Designing a nanobody against an ACT domain protein

The target was an amino acid-binding ACT domain-containing protein from Alteromonadaceae.

Target sequence: MTHTINLIAQSRPETMERVLRVVRHRGFALNAVEMKNCDQSNTVNIQLTVSGERPISNLEHQLKKLYDVTELELNSALSQSAVAMNA

Starting nanobody, numbered sequentially along the chain: QVQLVESGGGLVQAGGSLRLSCAASGSILKKIFGGWYRQAPGKQRELVAVILAGVGRDYADSVEGRSTISSDNAKNTVYLQLSSLKPEDTAVYYCNALFSNRDGGNVARLYWGQGTQVTVSS

In silico complex, binder last:
């Protein structure tokens, strides 16, 4: 349902727009965004919180394909959902 | 801190039009993204329209051809023009915007408004 995605990308003017276009195109609602530049490495750290009924792997896969994205980590409580949902 | 305030909602007859405004206030603002969303009773919040700086505009299929998103950078305001309104357009409309702080580094955060009610009578 709700997923947090942490990604590191090159700090380019269009990077955030490309990321948000993918989120929109894959049908996920955008709940929260934080972005911080790292001046030393000319990169940007982007934390997205998204929600939707579709498999998150589709969004994750498409975000990893973006030219500017160098790292991506998906943090979801649902990755161990059998334990969390039944507890 | 940035605050977003929606306005322009109200009661309108089917076939009518409304212009929604999303005004931003705060000390340091650089707008990257603006969006409009809506939530009808008992439904999930859905996208209506977005405007991305340097890229353009995109619309949900349900409102394409009946809506126009625009922005006024001098006023830090994003607009949504809705026309040919239908009863199924009845919802609370929310704006969001991604702004960055330009002092000491580029930090950006997504802000949400509190919403404005649009009611379309048949």
């Amino acid at each position: 349902m709700t997923h947090t995605i942490n990604l590191i990308a090159q700090s380019r003017p269009e990077t955030m727009e490309r990321v948000l276009r993918v989120v929109r195109h894959r049908g996920f609602a955008l709940n929260a965004v934080e972005m911080k530049n790292c001046d030393q490495s000319n990169t940007v750290n982007i934390q997205l919180t998204v929600s939707g009924e579709r498999p998150i792997s589709n969004l994750e896969h498409q975000l990893k394909k973006l030219y500017d994205v160098t790292e991506l980590e998906l943090n979801s409580a649902l990755s161990q959902s059998a334990v969390a949902m039944n507890a | 801190q940035v605050q977003l305030v929606e306005s322009g909602g109200g009661l309108v007859q089917a076939g009518g039009s409304l212009r929604l405004s999303c005004a931003a206030s705060g000390s340091i603002l650089k707008k990257i993204f603006g969006g409009w969303y809506r939530q009808a009773p008992g439904k999930q919040r859905e996208l209506v329209a977005v405007i991305l700086a340097g890229v353009g505009r995109d619309y949900a299929d349900s409102v394409e051809g009946r809506s126009t998103i625009s922005s006024d950078n001098a006023k830090n305001t994003v607009y949504l023009q809705l026309s040919s309104l239908k009863p199924e357009d009845t919802a609370v409309y929310y704006c969001n915007a991604l702004f960055s702080n330009r002092d000491g580094g580029n930090v950006a955060r997504l802000y949400w408004g509190q919403g404005t009610q649009v009611t379309v009578s048949s």

Every structure and binding outcome here was predicted from a modelled interface, and none was measured.

I'd call the first design, N106K+R109T+L110Y, a predicted loser for binding against its parent, the starting nanobody. It moved a positive charge along the binder's CDR3 and replaced a leucine with a larger aromatic. Neither sequence could be placed reliably on the target, so contacts offered no explanation, and the parent stayed.

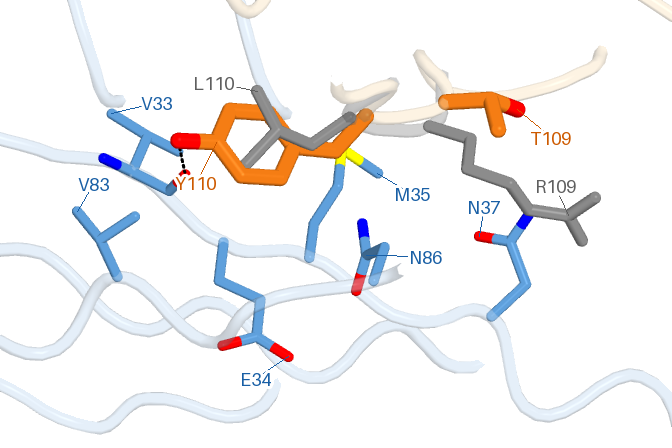
L110Y and R109T near target Val33, Glu34 and Met35, with the old binder laid onto the new pose, old side chains gray, new ones orange and target residues blue. Here and below, any dashes link polar atoms that lie close in one sampled model; some don't hold up in repeat predictions, and the text doesn't count them.

For F33L+L52N+L110I, the computed outcome against the parent was negative. The changes removed an aromatic ring from CDR1, made a CDR2 leucine polar and moved the branch point of a CDR3 side chain. The docking remained uncertain, and the design was dropped.

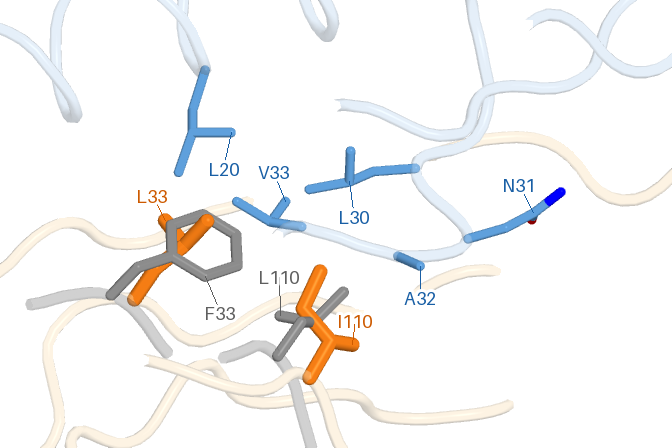
L110I and F33L with target Leu20, Leu30, Ala32 and Val33.

D58K+V107L+A108G seemed to hurt predicted binding. It reversed a charge in CDR2, while lengthening one CDR3 side chain and removing its neighbour. Without a dependable model of the complex, the loss could not be traced to any one change.

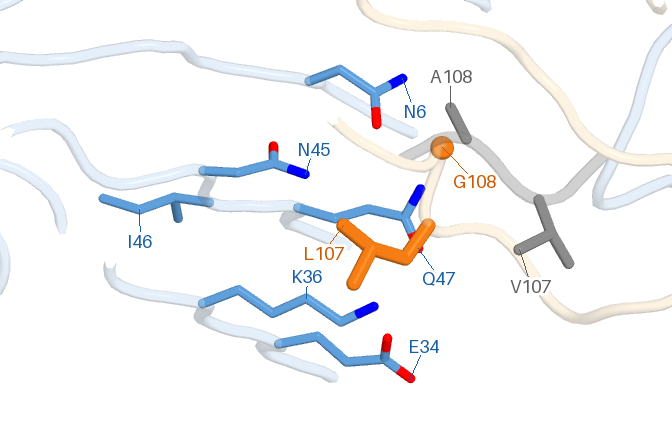
V107L and A108G near target Glu34, Lys36 and Gln47, with the old binder laid onto the new pose.

I'd call A53N+N106H+A108W neutral for predicted binding. A polar amide in CDR2 and two rings in CDR3 added considerable bulk, but the nanobody still found no settled position on the target. The parent was kept.

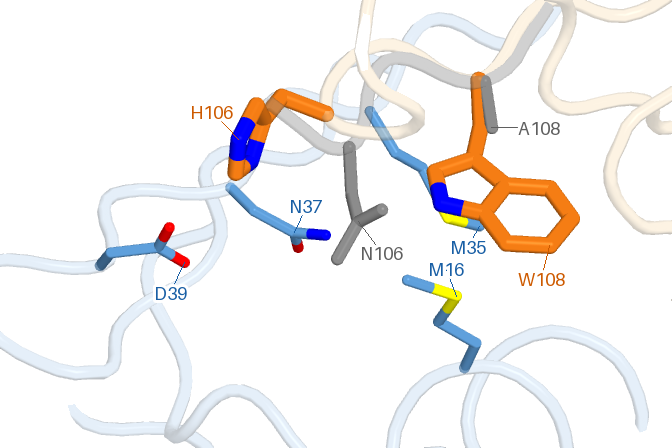
A108W and N106H with target Met16, Met35, Asn37 and Asp39.

Computed against the parent, G104R+V107W+R109N came out negative for binding. Within CDR3, it gave up a flexible glycine, relocated an arginine and added a large indole ring. There were no trustworthy contacts to interpret, and it was set aside.

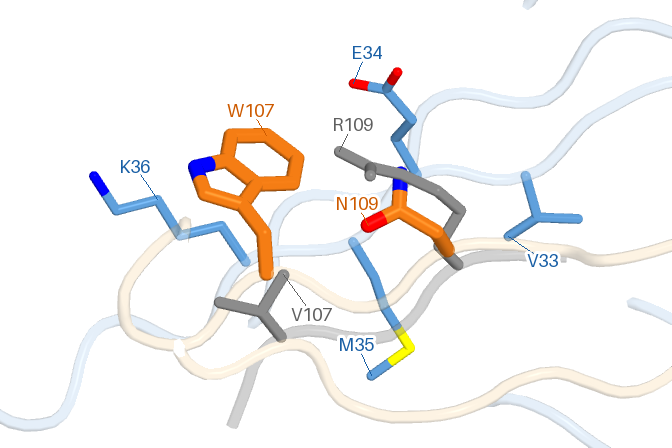
V107W and R109N with target Val33, Glu34, Met35 and Lys36.

R109K seemed not to matter for predicted binding. Lysine preserved the positive charge and much of the reach of this CDR3 arginine. The binding mode stayed unresolved, and the parent remained in place.

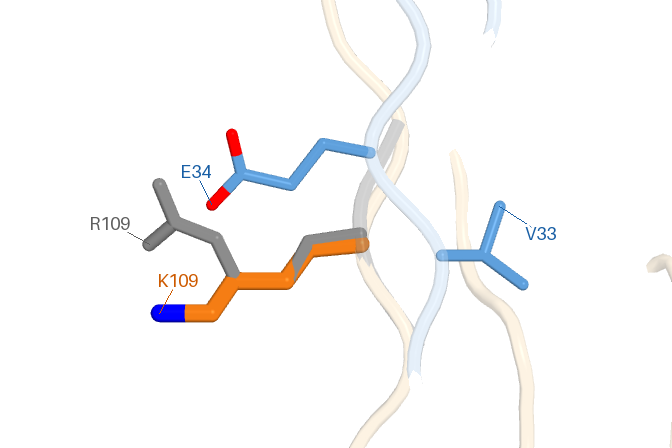
R109K with target Val33 and Glu34.

I'd call D58S a loser for predicted binding. This single change removed a negative charge from CDR2, as the earlier D58K had also done. That suggested the binder's aspartate was useful, although the models were too uncertain to identify a partner for it. Asp58 was retained.

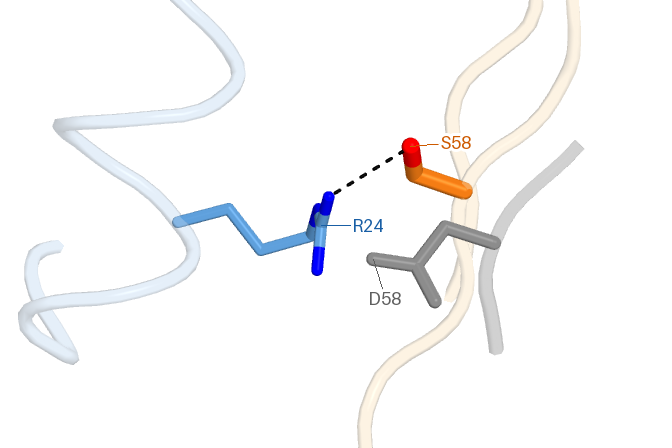
D58S with target Arg24.

The computed outcome of L52K+N106H+A108H was negative for binding. It replaced the binder's hydrophobic Leu52 in CDR2 with a charged residue and put two histidines in CDR3. No credible docking emerged to explain the loss, and the changes were discarded.

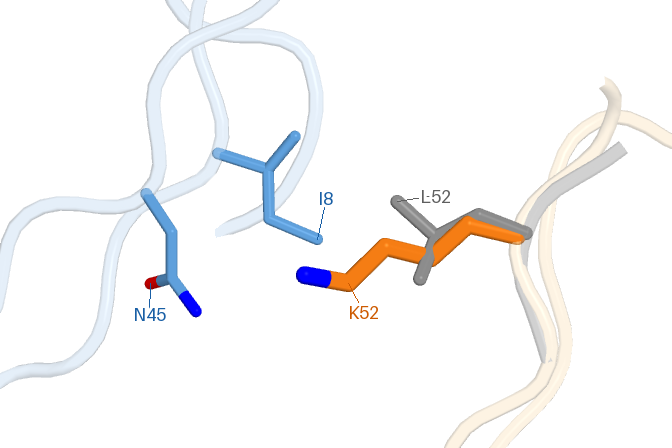
L52K near target Ile8 and Asn45, with the old binder laid onto the new pose.

I32M+A53S+L110P appeared to weaken predicted binding. Alongside modest changes in CDR1 and CDR2, it introduced a CDR3 proline, which restricts the backbone and cannot donate a backbone hydrogen bond. That may have mattered, but the complex was too poorly defined to tell. The starting nanobody remained the parent.

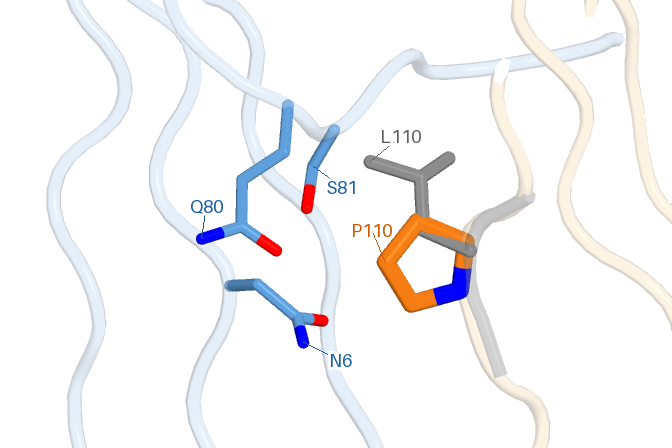
L110P near target Asn6, Gln80 and Ser81, with the old binder laid onto the new pose.

I'd call G54T+G56Y+V107T a predicted winner for binding. The nanobody now adopted a well-defined position. In CDR2, Tyr56 lay against Arg21 on a target helix, while Thr54 made no consistent contact. In CDR3, Thr107 rested against Glu34 on a target strand. Replacing two glycines may have steadied CDR2, and a tyrosine ring suits the flat end of an arginine. Threonine is shaped like valine but more polar, which may suit an acidic neighbour. None of the changes was tested alone, and all three passed into the new parent.

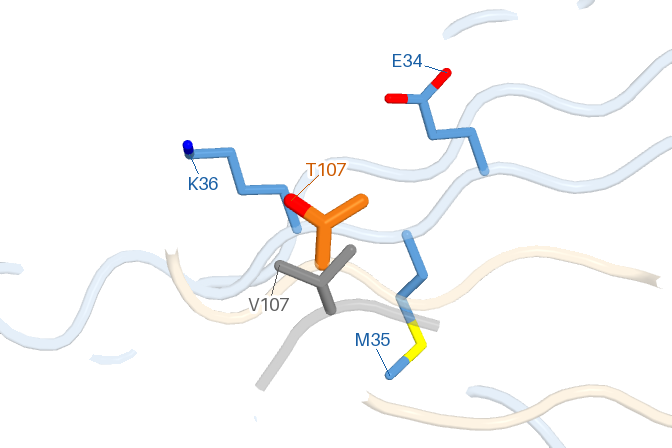
V107T with target Glu34, Met35 and Lys36.

Against this parent, F33T+L52I+Y59F gave a flat computed outcome. In CDR1, the binder's Thr33 touched target Leu20 just as Phe33 had. In CDR2, Ile52 kept the leucine's contacts with target Glu17 and Leu20 and added Arg21, while residue 59 only grazed target Arg24 with or without its hydroxyl. These residues largely kept their partners, which fitted the unchanged prediction. The parent was kept.

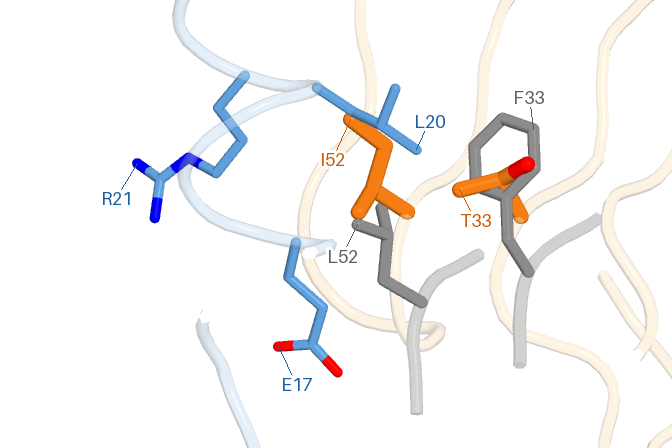
L52I and F33T with target Glu17, Leu20 and Arg21.

F33Y+Y56F+L110V seemed to hurt predicted binding severely, and the complex lost its defined arrangement. In the parent, the binder's Phe33 had touched target Leu20, and Tyr56 had touched Arg21. The binder's Leu110 had nestled against target Leu30, Ala32 and Val33, with a backbone hydrogen bond to Val33. Adding a hydroxyl beside a hydrophobic residue, removing one beside an arginine and shortening a well-packed leucine were all plausible costs. They could not be separated, and all were rejected.

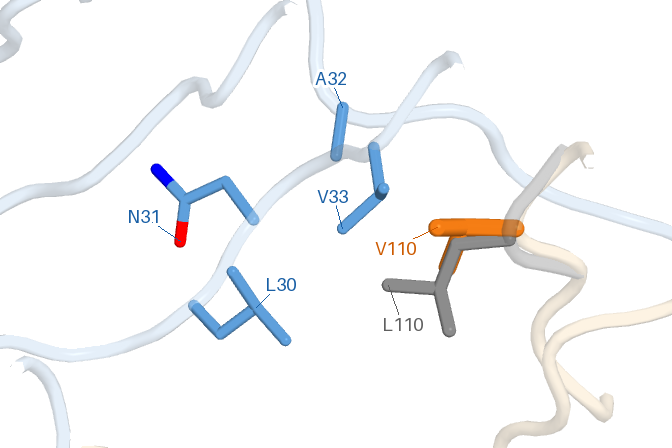
L110V near target Leu30, Asn31, Ala32 and Val33, with the variant laid onto the earlier design's pose.

I'd call V55G+N106G+R109Y a winner for predicted binding. Residue 55 in CDR2 had no lasting target contact before or after. In CDR3, Asn106 had made a backbone hydrogen bond with target Asn37, whereas Gly106 only brushed Met35. Tyr109 still lay against target Glu34 but gave up the arginine's salt bridge. Elsewhere, the binder's Phe33 gained contact with target Met16. The prediction thus improved despite two lost polar interactions, perhaps because the glycines let the loops settle differently. This design became the parent.

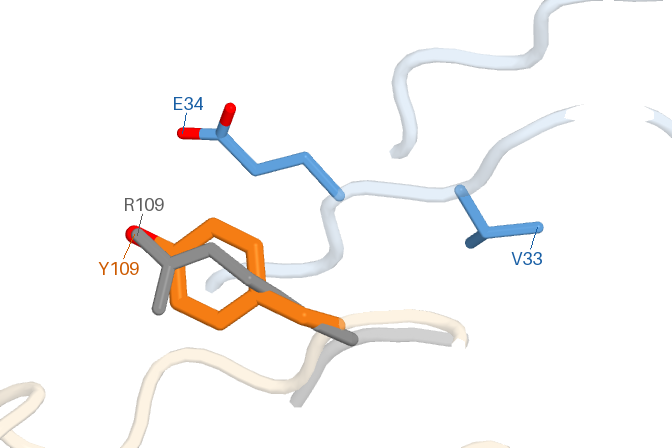
R109Y with target Val33 and Glu34.

For F99I, the computed outcome was positive for binding. Neither the phenylalanine nor the isoleucine at this CDR3 position touched the target consistently, so contacts did not explain the gain. The β-branched isoleucine may have supported the loop's shape indirectly. It was carried forward.

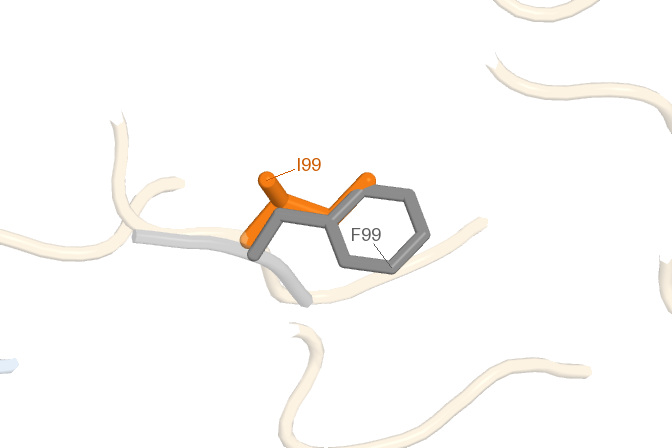
F99I, with no target residue close enough to be drawn.

L52E seemed to hurt predicted binding. The binder's Leu52 had rested against target Glu17. The glutamate kept that contact and formed salt bridges with target Arg21 and Arg24, and the surrounding contacts shifted. The binder's Phe33 traded target Met16 for Leu30, and Thr54 traded Pro13 for Glu14. Its Val50 reached target Arg24, while Tyr56 lost Glu17. The cost of burying a carboxylate next to the target's own Glu17 may have outweighed the new salt bridges, so counting ion pairs would have misled us. The parent stayed.

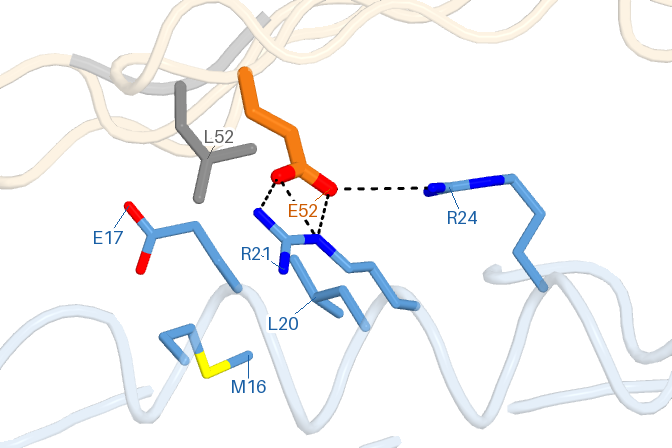
L52E with target Met16, Glu17, Leu20, Arg21 and Arg24.

I'd call L52F+N101T+A108S a predicted winner for binding. Where the binder's Leu52 had touched only target Glu17, Phe52 also covered Met16 and Leu20. In CDR3, residue 101 remained without a stable contact, and Ser108 kept the alanine's backbone hydrogen bond with target Met35. The binder's Thr54 gained a hydrogen bond to target Glu17, although Tyr56 no longer packed against Arg21. In the framework, Tyr37 reached target Leu30 and Gln44 reached Ala29. A larger nonpolar side chain on the helix's hydrophobic patch was a plausible reason for the gain, though it was not tested alone. All three changes entered the parent.

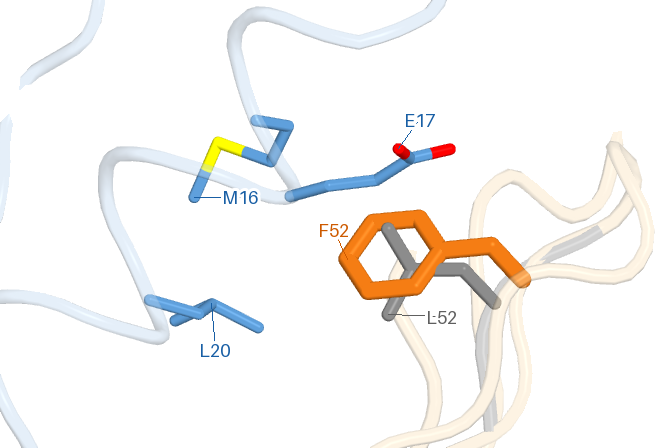
L52F with target Met16, Glu17 and Leu20.

Computed against that parent, Y109R was flat for binding. Restoring the CDR3 arginine kept the packing against target Glu34 and brought back the salt bridge. An ion pair competing with water may offer little net benefit here. The result also cautioned against crediting Tyr109 for the earlier gain from V55G+N106G+R109Y. The parent, with its tyrosine, was kept.

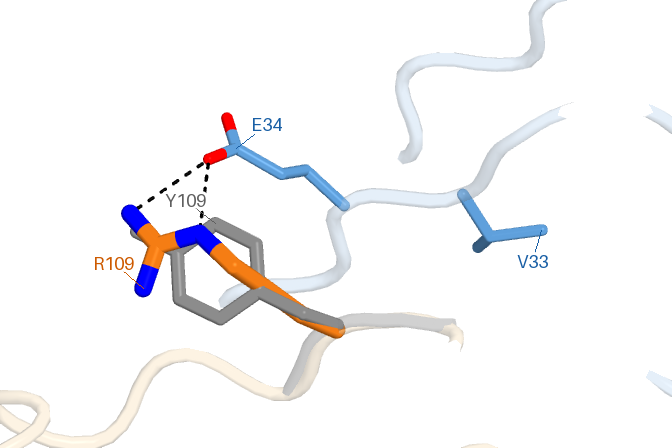
Y109R with target Val33 and Glu34.

The best design overall carried L52F+G54T+V55G+G56Y+F99I+N101T+N106G+V107T+A108S+R109Y. Its predicted binding was far better than that of the starting nanobody, and its interface was modelled with confidence.

Final sequence: QVQLVESGGGLVQAGGSLRLSCAASGSILKKIFGGWYRQAPGKQRELVAVIFATGYRDYADSVEGRSTISSDNAKNTVYLQLSSLKPEDTAVYYCNALISTRDGGGTSYLYWGQGTQVTVSS

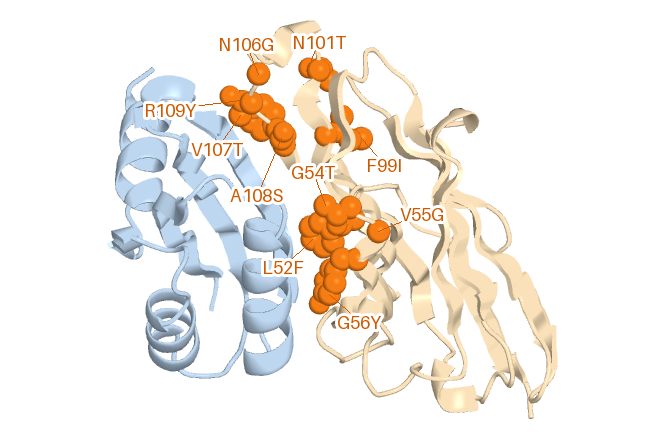
The whole final complex, with the target pale blue, the binder pale orange and side chains that differ from the start shown as orange spheres.

For this target, the predictions favored a binder that engaged both a helix and a strand. On the helix, they favored nonpolar side chains at binder positions 33 and 52 over target Met16 and Leu20, with phenylalanine at both in the best design. Polar groups met the helix's charges: Thr54 hydrogen-bonded to target Glu17, Tyr56 hydrogen-bonded to Arg21, and Asp58 formed a salt bridge with Arg24, offering a likely reason for the cost of D58S.

Along the strand, the models favored backbone pairing, from the binder's Ser108 to target Met35 and from Leu110 to Val33, with further hydrogen bonds from Gly105 to Lys36 and from framework Trp112 to Asn31. Hydrophobic support came from the binder's Leu110 on target Leu30, Ala32 and Val33, Leu98 on Met16 and Val33, and Ile32 on Met35. Beside target Glu34, the binder had a small polar threonine at 107 and accepted either tyrosine or arginine at 109. Isoleucine was preferred to phenylalanine at binder position 99, despite making no steady contact.

The predictions argued against a charged residue at binder position 52 and against removing the acid at 58. They also favored leaving Leu110 alone, though its replacements were only tested alongside other changes. Added salt bridges did not by themselves improve predicted binding.